# Fitting a nanobody to GlcG

A phenylalanine sits on a helix of the GlcG protein, the target here, among leucines and glutamines. What does a nanobody need in order to fit this surface? Every structure and change in binding described here comes from computation, with nothing measured at the bench.

Target sequence: MKGLTLERADRLASHALAEGGRRGFAPLAVAVLDAGGNTIVAKRGDGAGHLRIAIAEGKAWGALGLGLNTRDIVALSHQIPQFVAALAATSGGRVLPSPGGLILREGEEVLGAIGLSGDTGDNDEICAHAALEAEGLTPLPARF

Starting nanobody: EVQLVESGGGLVQAGGSLRLSCVASGIIVSLRLLAWYRQPPGNERDWVATIFRGVRVEADSVKGRFTVSRDNAKNTLYLQMNSLEPEDTATYYCWDVTSNIWGQGTLVTVSS

Predicted complex (target, then binder):
């Protein structure tokens, strides 16, 4: 099955962490998932707290599950907060209304998702975009 | 192209029931995050109910009276509205949240 290889997922993860270091952000964790929502690689940068891997995975997982980047999930949480709260509860906290999760595309094909956690959601998202750009991938377009 | 077409609205007496339908094309209803909203006359759109896979949530204002559901074979989203009140008078819209596409709406008028 053609898809996001371990080697490419590893480069994506490394690019994201490197961007955070370059910008002086707090230590980050990153997770890269395939289109089925399975983790291919997860990395916790030195000094990143112990919850950050789970949060990074949840951002990527929730994005794939809803078909929305996590910034769009934030927008959704403002419109229908009761529903987003219910999804967070039933998913075990893996639907996260915080930026830093992006669905990855090559052309029109969804290859998977990346999630970042450790700094503000905005800063996490900056690192996610940098990783995609470095690998010639594009994020799912914003919906809101 | 995603299209959503609502139907089933009309005039009903308080205490009555209606079932709204939203027929979808260009998407598979069972795979989408779908919602019902309503717009009372002169007011903003208010959330009514959302369905995604096995998760259904109705707004507190309609909980116990309205139920969102779907029929995958007909690619259709439903809103069953029971115990209707005059305050439920509104244009009802279905919304495919993922694509941000709205239907045209169907008017429900509840008379006292």
């Amino acid at each position: 099955m053609k898809g996001l290889t371990l080697e490419r997922a590893d480069r994506l993860a490394s690019h994201a962490l490197a961007e955070g270091g370059r910008r002086g952000f707090a230590p980050l964790a990153v997770a890269v998932l395939d289109a089925g929502g399975n983790t291919i690689v997860a990395k916790r940068g030195d000094g990143a707290g112990h919850l950050r891997i789970a949060i990074a995975e949840g951002k990527a997982w929730g994005a794939l599950g809803l078909g929305l980047n996590t910034r769009d999930i934030v927008a959704l949480s403002h419109q229908i907060p009761q529903f987003v709260a219910a999804l967070a509860a039933t998913s075990g906290g893996r639907v996260l209304p915080s930026p830093g999760g992006l669905i990855l595309r090559e052309g029109e094909e969804v290859l998977g998702a990346i999630g970042l956690s450790g700094d503000t959601g905005d800063n996490d998202e900056i690192c996610a975009h940098a990783a995609l750009e470095a690998e010639g991938l594009t994020p799912l377009p914003a919906r809101f | 192209e995603v299209q959503l077409v609502e139907s089933g609205g009309g005039l009903v007496q308080a205490g009555g029931s209606l079932r709204l339908s939203c027929v979808a094309s260009g998407i598979i209803v069972s795979l989408r995050l779908l919602a019902w909203y309503r717009q009372p006359p002169g007011n903003e759109r208010d959330w009514v109910a959302t369905i995604f896979r096995g998760v259904r949530v109705e707004a507190d204002s309609v909980k116990g009276r309205f139920t969102v559901s779907r029929d995958n074979a007909k690619n259709t989203l439903y809103l069953q509205m029971n115990s209707l009140e005059p305050e439920d008078t509104a244009t009802y819209y279905c919304w495919d949240v993922t694509s941000n596409i709205w239907g045209q709406g169907t008017l429900v008028t509840v008379s006292s």

Each round makes one replacement in the incumbent, the best binder so far. Numbering runs sequentially along each chain and follows no antibody scheme.

## CDR2 and the base of CDR3

Q: What happens with T50R, which puts a long, positive side chain in CDR2?

A: It is predicted to weaken binding. Neither this variant nor the starting design settles into a reliable pose, so contacts cannot explain the result.

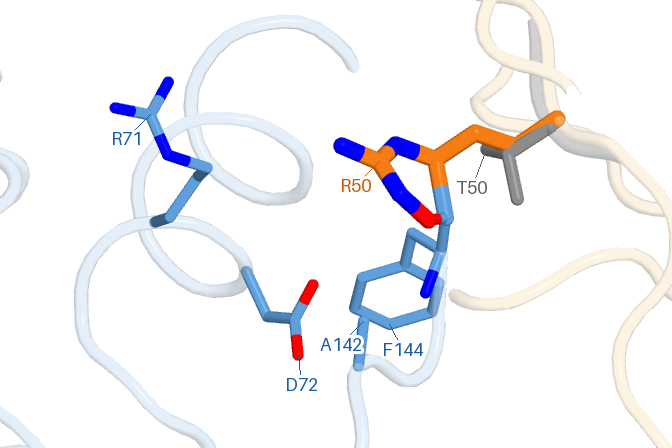
T50R near target R71, D72, A142 and F144, with the old binder laid onto the new pose, the old side chain gray, the new one orange and target residues blue. The close-ups each come from a single predicted structure, whose polar contacts are dashed; the discussion ignores those that don't recur across predictions.

Q: How does W95F, a smaller aromatic ring in CDR3, fare?

A: The variant is a poorer predicted binder, and tryptophan stays. The pose remains uncertain, so blaming the lost ring surface is only a guess.

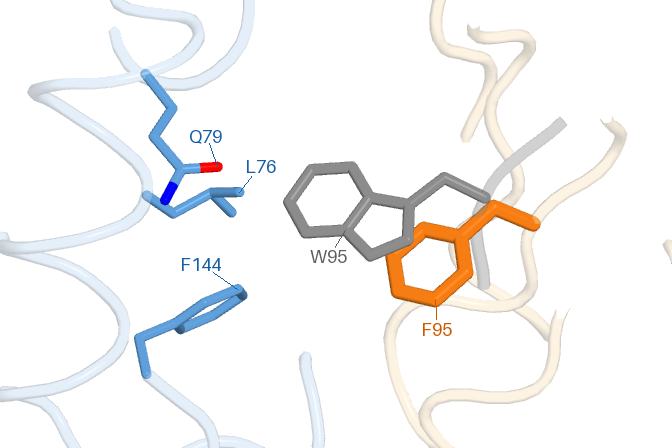
W95F with target L76, Q79 and F144.

Q: What about enlarging a CDR2 ring with F52W?

A: Predicted binding is about the same. A pose does emerge, with the tryptophan hydrogen bonding to the backbone of target G65 and lying against G65, L66, F83 and L87. These contacts bring no clear advantage, and the starting design remains the incumbent.

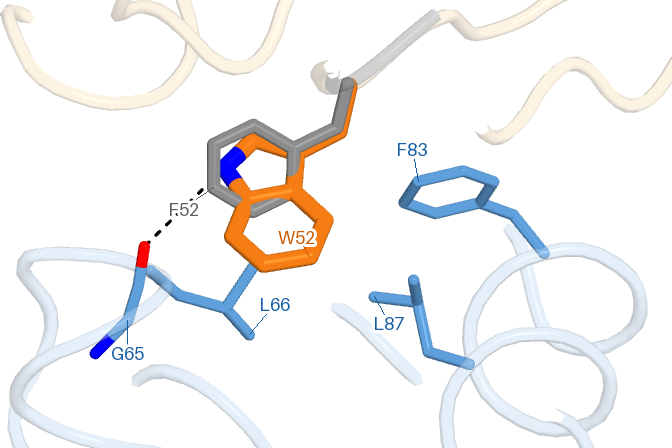
F52W with target G65, L66, F83 and L87.

Q: What does T50A do by trimming threonine to a methyl group?

A: It is predicted to strengthen binding and becomes the incumbent. Where the starting design has no dependable placement, this one rests A50 against target F83. Since arginine fares worse here, the ring probably favors a small, nonpolar neighbor.

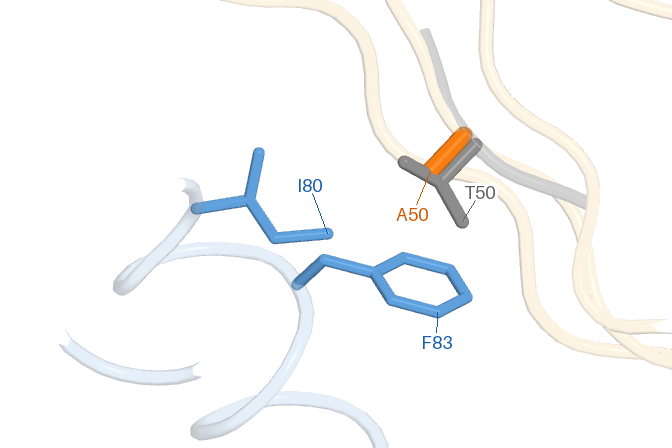
T50A with target I80 and F83.

## The CDR3 loop

Q: Does adding a methyl group in CDR3 with S99T matter?

A: The score is essentially level, and serine stays. Serine only grazes target R143, while threonine makes no lasting contact with the target.

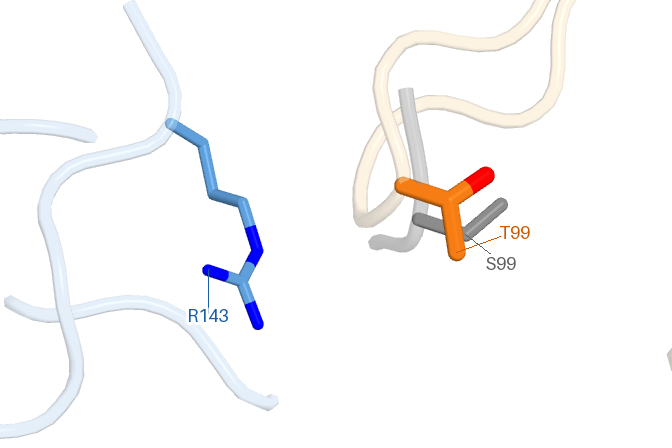
S99T with target R143.

Q: And removing a methyl group next door, with T98S?

A: The variant is predicted to bind about equally well and is set aside. Serine keeps threonine's contact with target G67 and its main-chain hydrogen bond to target R143. It loses the hydrogen bond to the backbone of target L66, which apparently contributes little in this design.

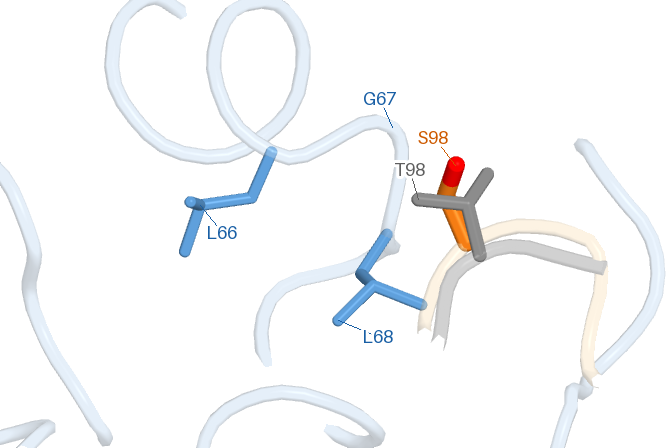
T98S with target L66, G67 and L68.

## Across the three loops

Q: How does L33Y, an aromatic replacement in CDR1, turn out?

A: It is predicted to destabilize the complex and is dropped. Leucine lies against target F83, whereas with tyrosine the binder can no longer be placed reliably. The rigid ring and its hydroxyl may be too bulky or too polar for this spot.

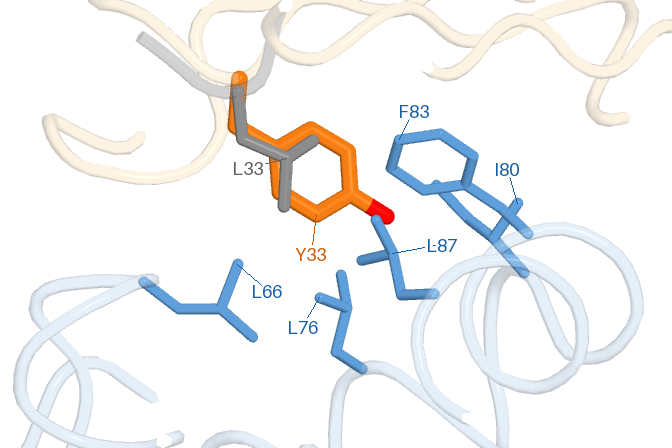
L33Y with target L66, L76, I80, F83 and L87.

Q: What follows from shortening a CDR2 side chain with I51V?

A: Predicted binding hardly moves, so isoleucine remains. Both residues only brush target F83, which suggests that the missing carbon does little at the interface.

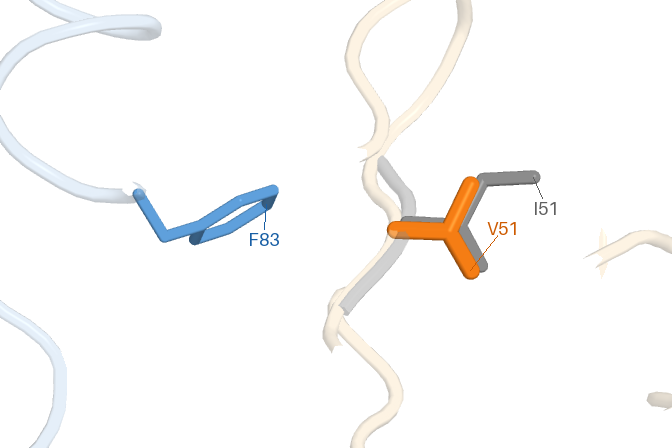
I51V with target F83.

Q: What if T98I makes this CDR3 position nonpolar?

A: The result is a comparable predicted binder, and the incumbent stands. Isoleucine retains the main-chain hydrogen bond to target R143 but gives up the bond to L66 and the contact with G67. Elsewhere, binder W95 gains contact with target Q79, perhaps offsetting those losses.

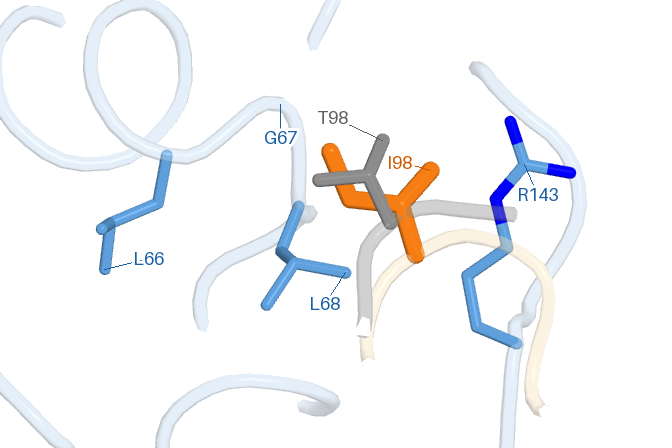
T98I with target L66, G67, L68 and R143.

Q: What comes of S99G, which removes a CDR3 side chain altogether?

A: The complex is predicted to be about as stable, and the replacement is not kept. Glycine skims target R143 just as serine does, so the serine side chain seems dispensable.

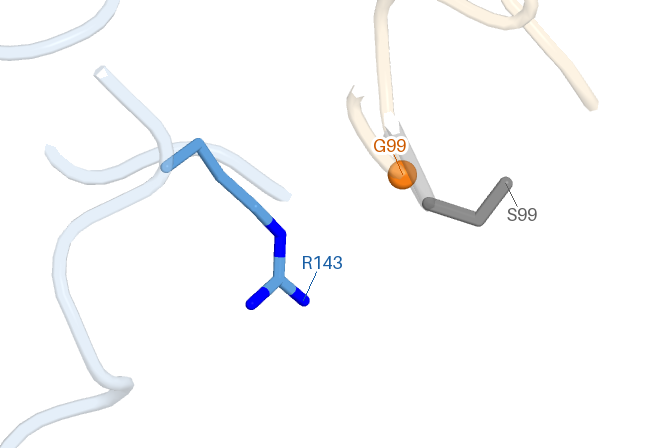
S99G with target R143.

Q: How does L33I, which moves a branch point in CDR1, compare?

A: This variant is a far better predicted binder and takes over as the incumbent, carrying A50 with it. Leucine meets only target F83, while isoleucine reaches L66 as well. Binder N100 also gains contact with target F144, although binder T98 loses its hydrogen bond to the L66 backbone.

Leucine and isoleucine are the same size and similarly hydrophobic. Together with the tyrosine result, this suggests that the patch selects for a particular aliphatic shape.

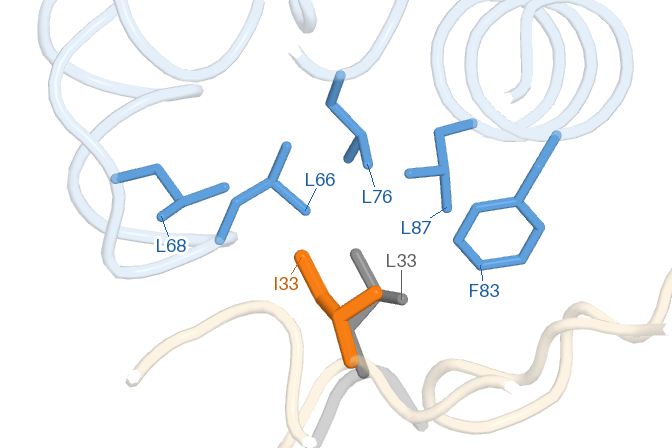
L33I with target L66, L68, L76, F83 and L87.

## Beside the target's C terminus

Q: What is the effect of N100E, which brings a negative charge to CDR3?

A: The variant is predicted to bind worse, so asparagine stays. Asparagine hydrogen bonds to the backbone of target R143 and leans on F144, whereas glutamate holds no persistent contact. New contacts from binder V57 to target Q82 and binder V97 to target L68 do not compensate.

A nearby arginine can make an acid look attractive, but the partner here is its backbone. Asparagine can donate a hydrogen bond to a backbone carbonyl and glutamate cannot, which may account for the loss.

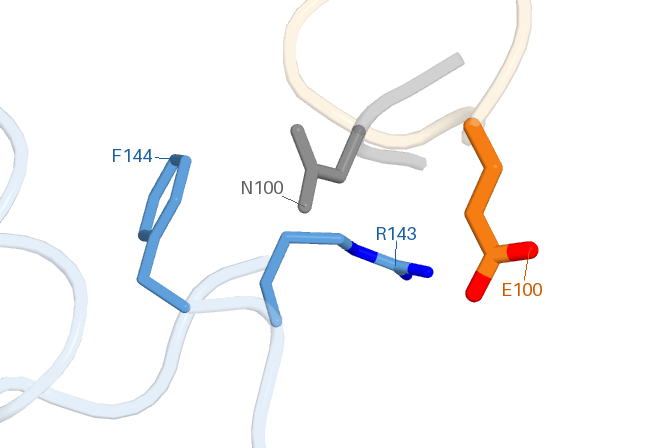
N100E with target R143 and F144.

Q: What does a large ring in CDR3 do, as in S99F?

A: It is inferior by the score and is discarded. In this incumbent, serine has no stable contact with the target. Phenylalanine settles against target R143, and binder F52 gains contact with target G65. The added contacts do not explain the decline, though the ring may strain a loop that tolerates smaller residues.

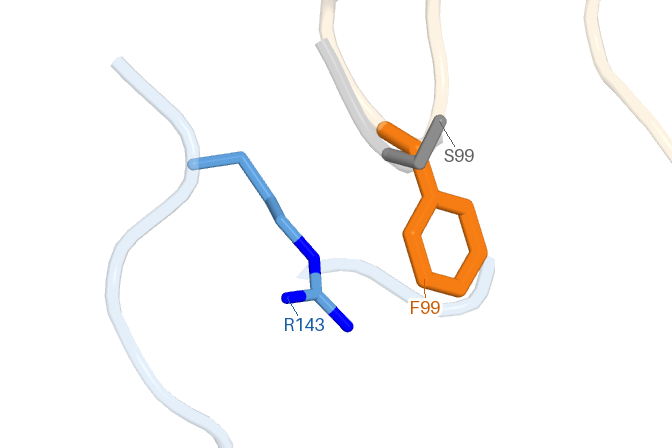
S99F with target R143.

## CDR2 and CDR3 along the target's helices

Q: How does moving a branch point in CDR2, with I51L, play out?

A: It is predicted to weaken binding, and isoleucine is retained. Either residue makes only glancing contact with target F83. Binder A50 gains target I80 and binder V57 gains target Q82, so the contacts offer no clear cause. Because valine is tolerated, branching close to the backbone may help support CDR2.

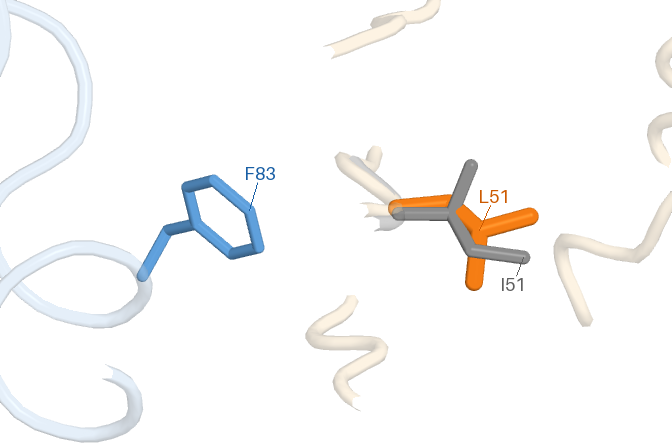
I51L with target F83.

Q: What happens when T98N places an amide in CDR3?

A: It is predicted to stabilize the complex greatly and becomes the incumbent. Asparagine keeps the main-chain hydrogen bond to target R143 and restores the bond to the backbone of target L66, which threonine lacks after L33I. Meanwhile, binder I33 extends its contacts to target L68 and L76.

The L66 bond alone is unlikely to explain the gain, since serine and isoleucine shed it at little cost in earlier rounds. The longer amide may form it in a geometry that also seats I33 more snugly.

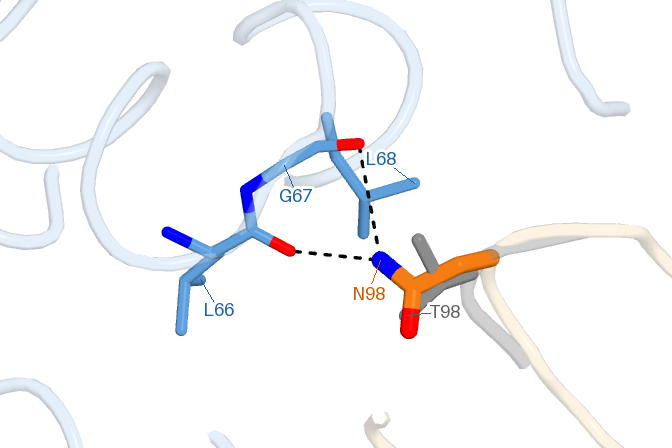
T98N with target L66, G67 and L68.

Q: What about V97F, a larger hydrophobic residue in CDR3?

A: The variant is a far poorer predicted binder, and valine stays. Phenylalanine keeps valine's contacts with target L76 and F144 and adds L68 and A75. However, binder W95 loses target L76, and binder N100 loses its hydrogen bond to the R143 backbone. The ring seems to make room for itself by displacing its neighbors.

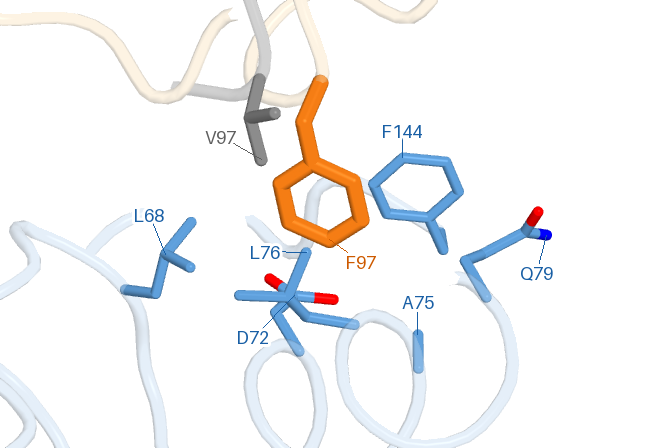
V97F with target L68, D72, A75, L76, Q79 and F144.

## The whole interface

The best design carries L33I, T50A and T98N. It is predicted to bind far better than the starting nanobody, and its interface is modelled with confidence.

Final sequence: EVQLVESGGGLVQAGGSLRLSCVASGIIVSLRILAWYRQPPGNERDWVAAIFRGVRVEADSVKGRFTVSRDNAKNTLYLQMNSLEPEDTATYYCWDVNSNIWGQGTLVTVSS

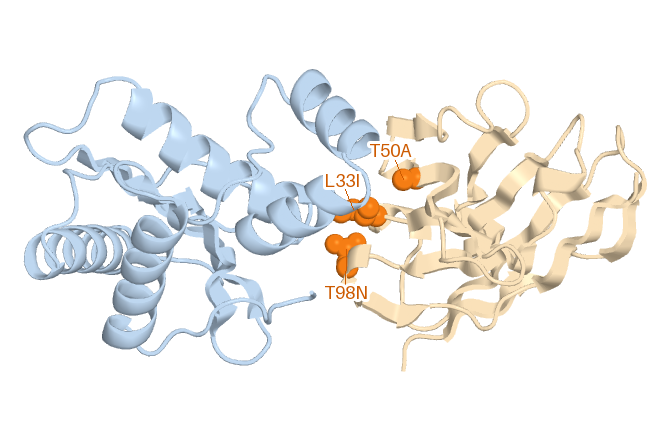
The whole final complex, with the target pale blue, the binder pale orange and the side chains that differ from the start as orange spheres.

The predictions favor a close hydrophobic fit around target F83, supplied by binder I33, A50, F52, V55 and V57. Among the residues tried, position 33 does best with isoleucine and position 50 with little alanine. Binder W95 and V97 cover target L76 and F144, with the large indole preferred at 95 and compact valine at 97. From the framework, Y37 hydrogen bonds to target Q79, and W47 lies against target I80 and Q82.

At binder positions 98 and 100, the predictions favor neutral asparagines that reach the target backbone at L66 and R143. Position 99 is best left small, and position 51 accepts isoleucine or valine.

They disfavor arginine at 50, glutamate at 100, leucine at 51, a smaller ring at 95, and aromatic rings at 33, 99 and especially 97. On this surface, extra contact appears to help only when the neighboring residues still fit.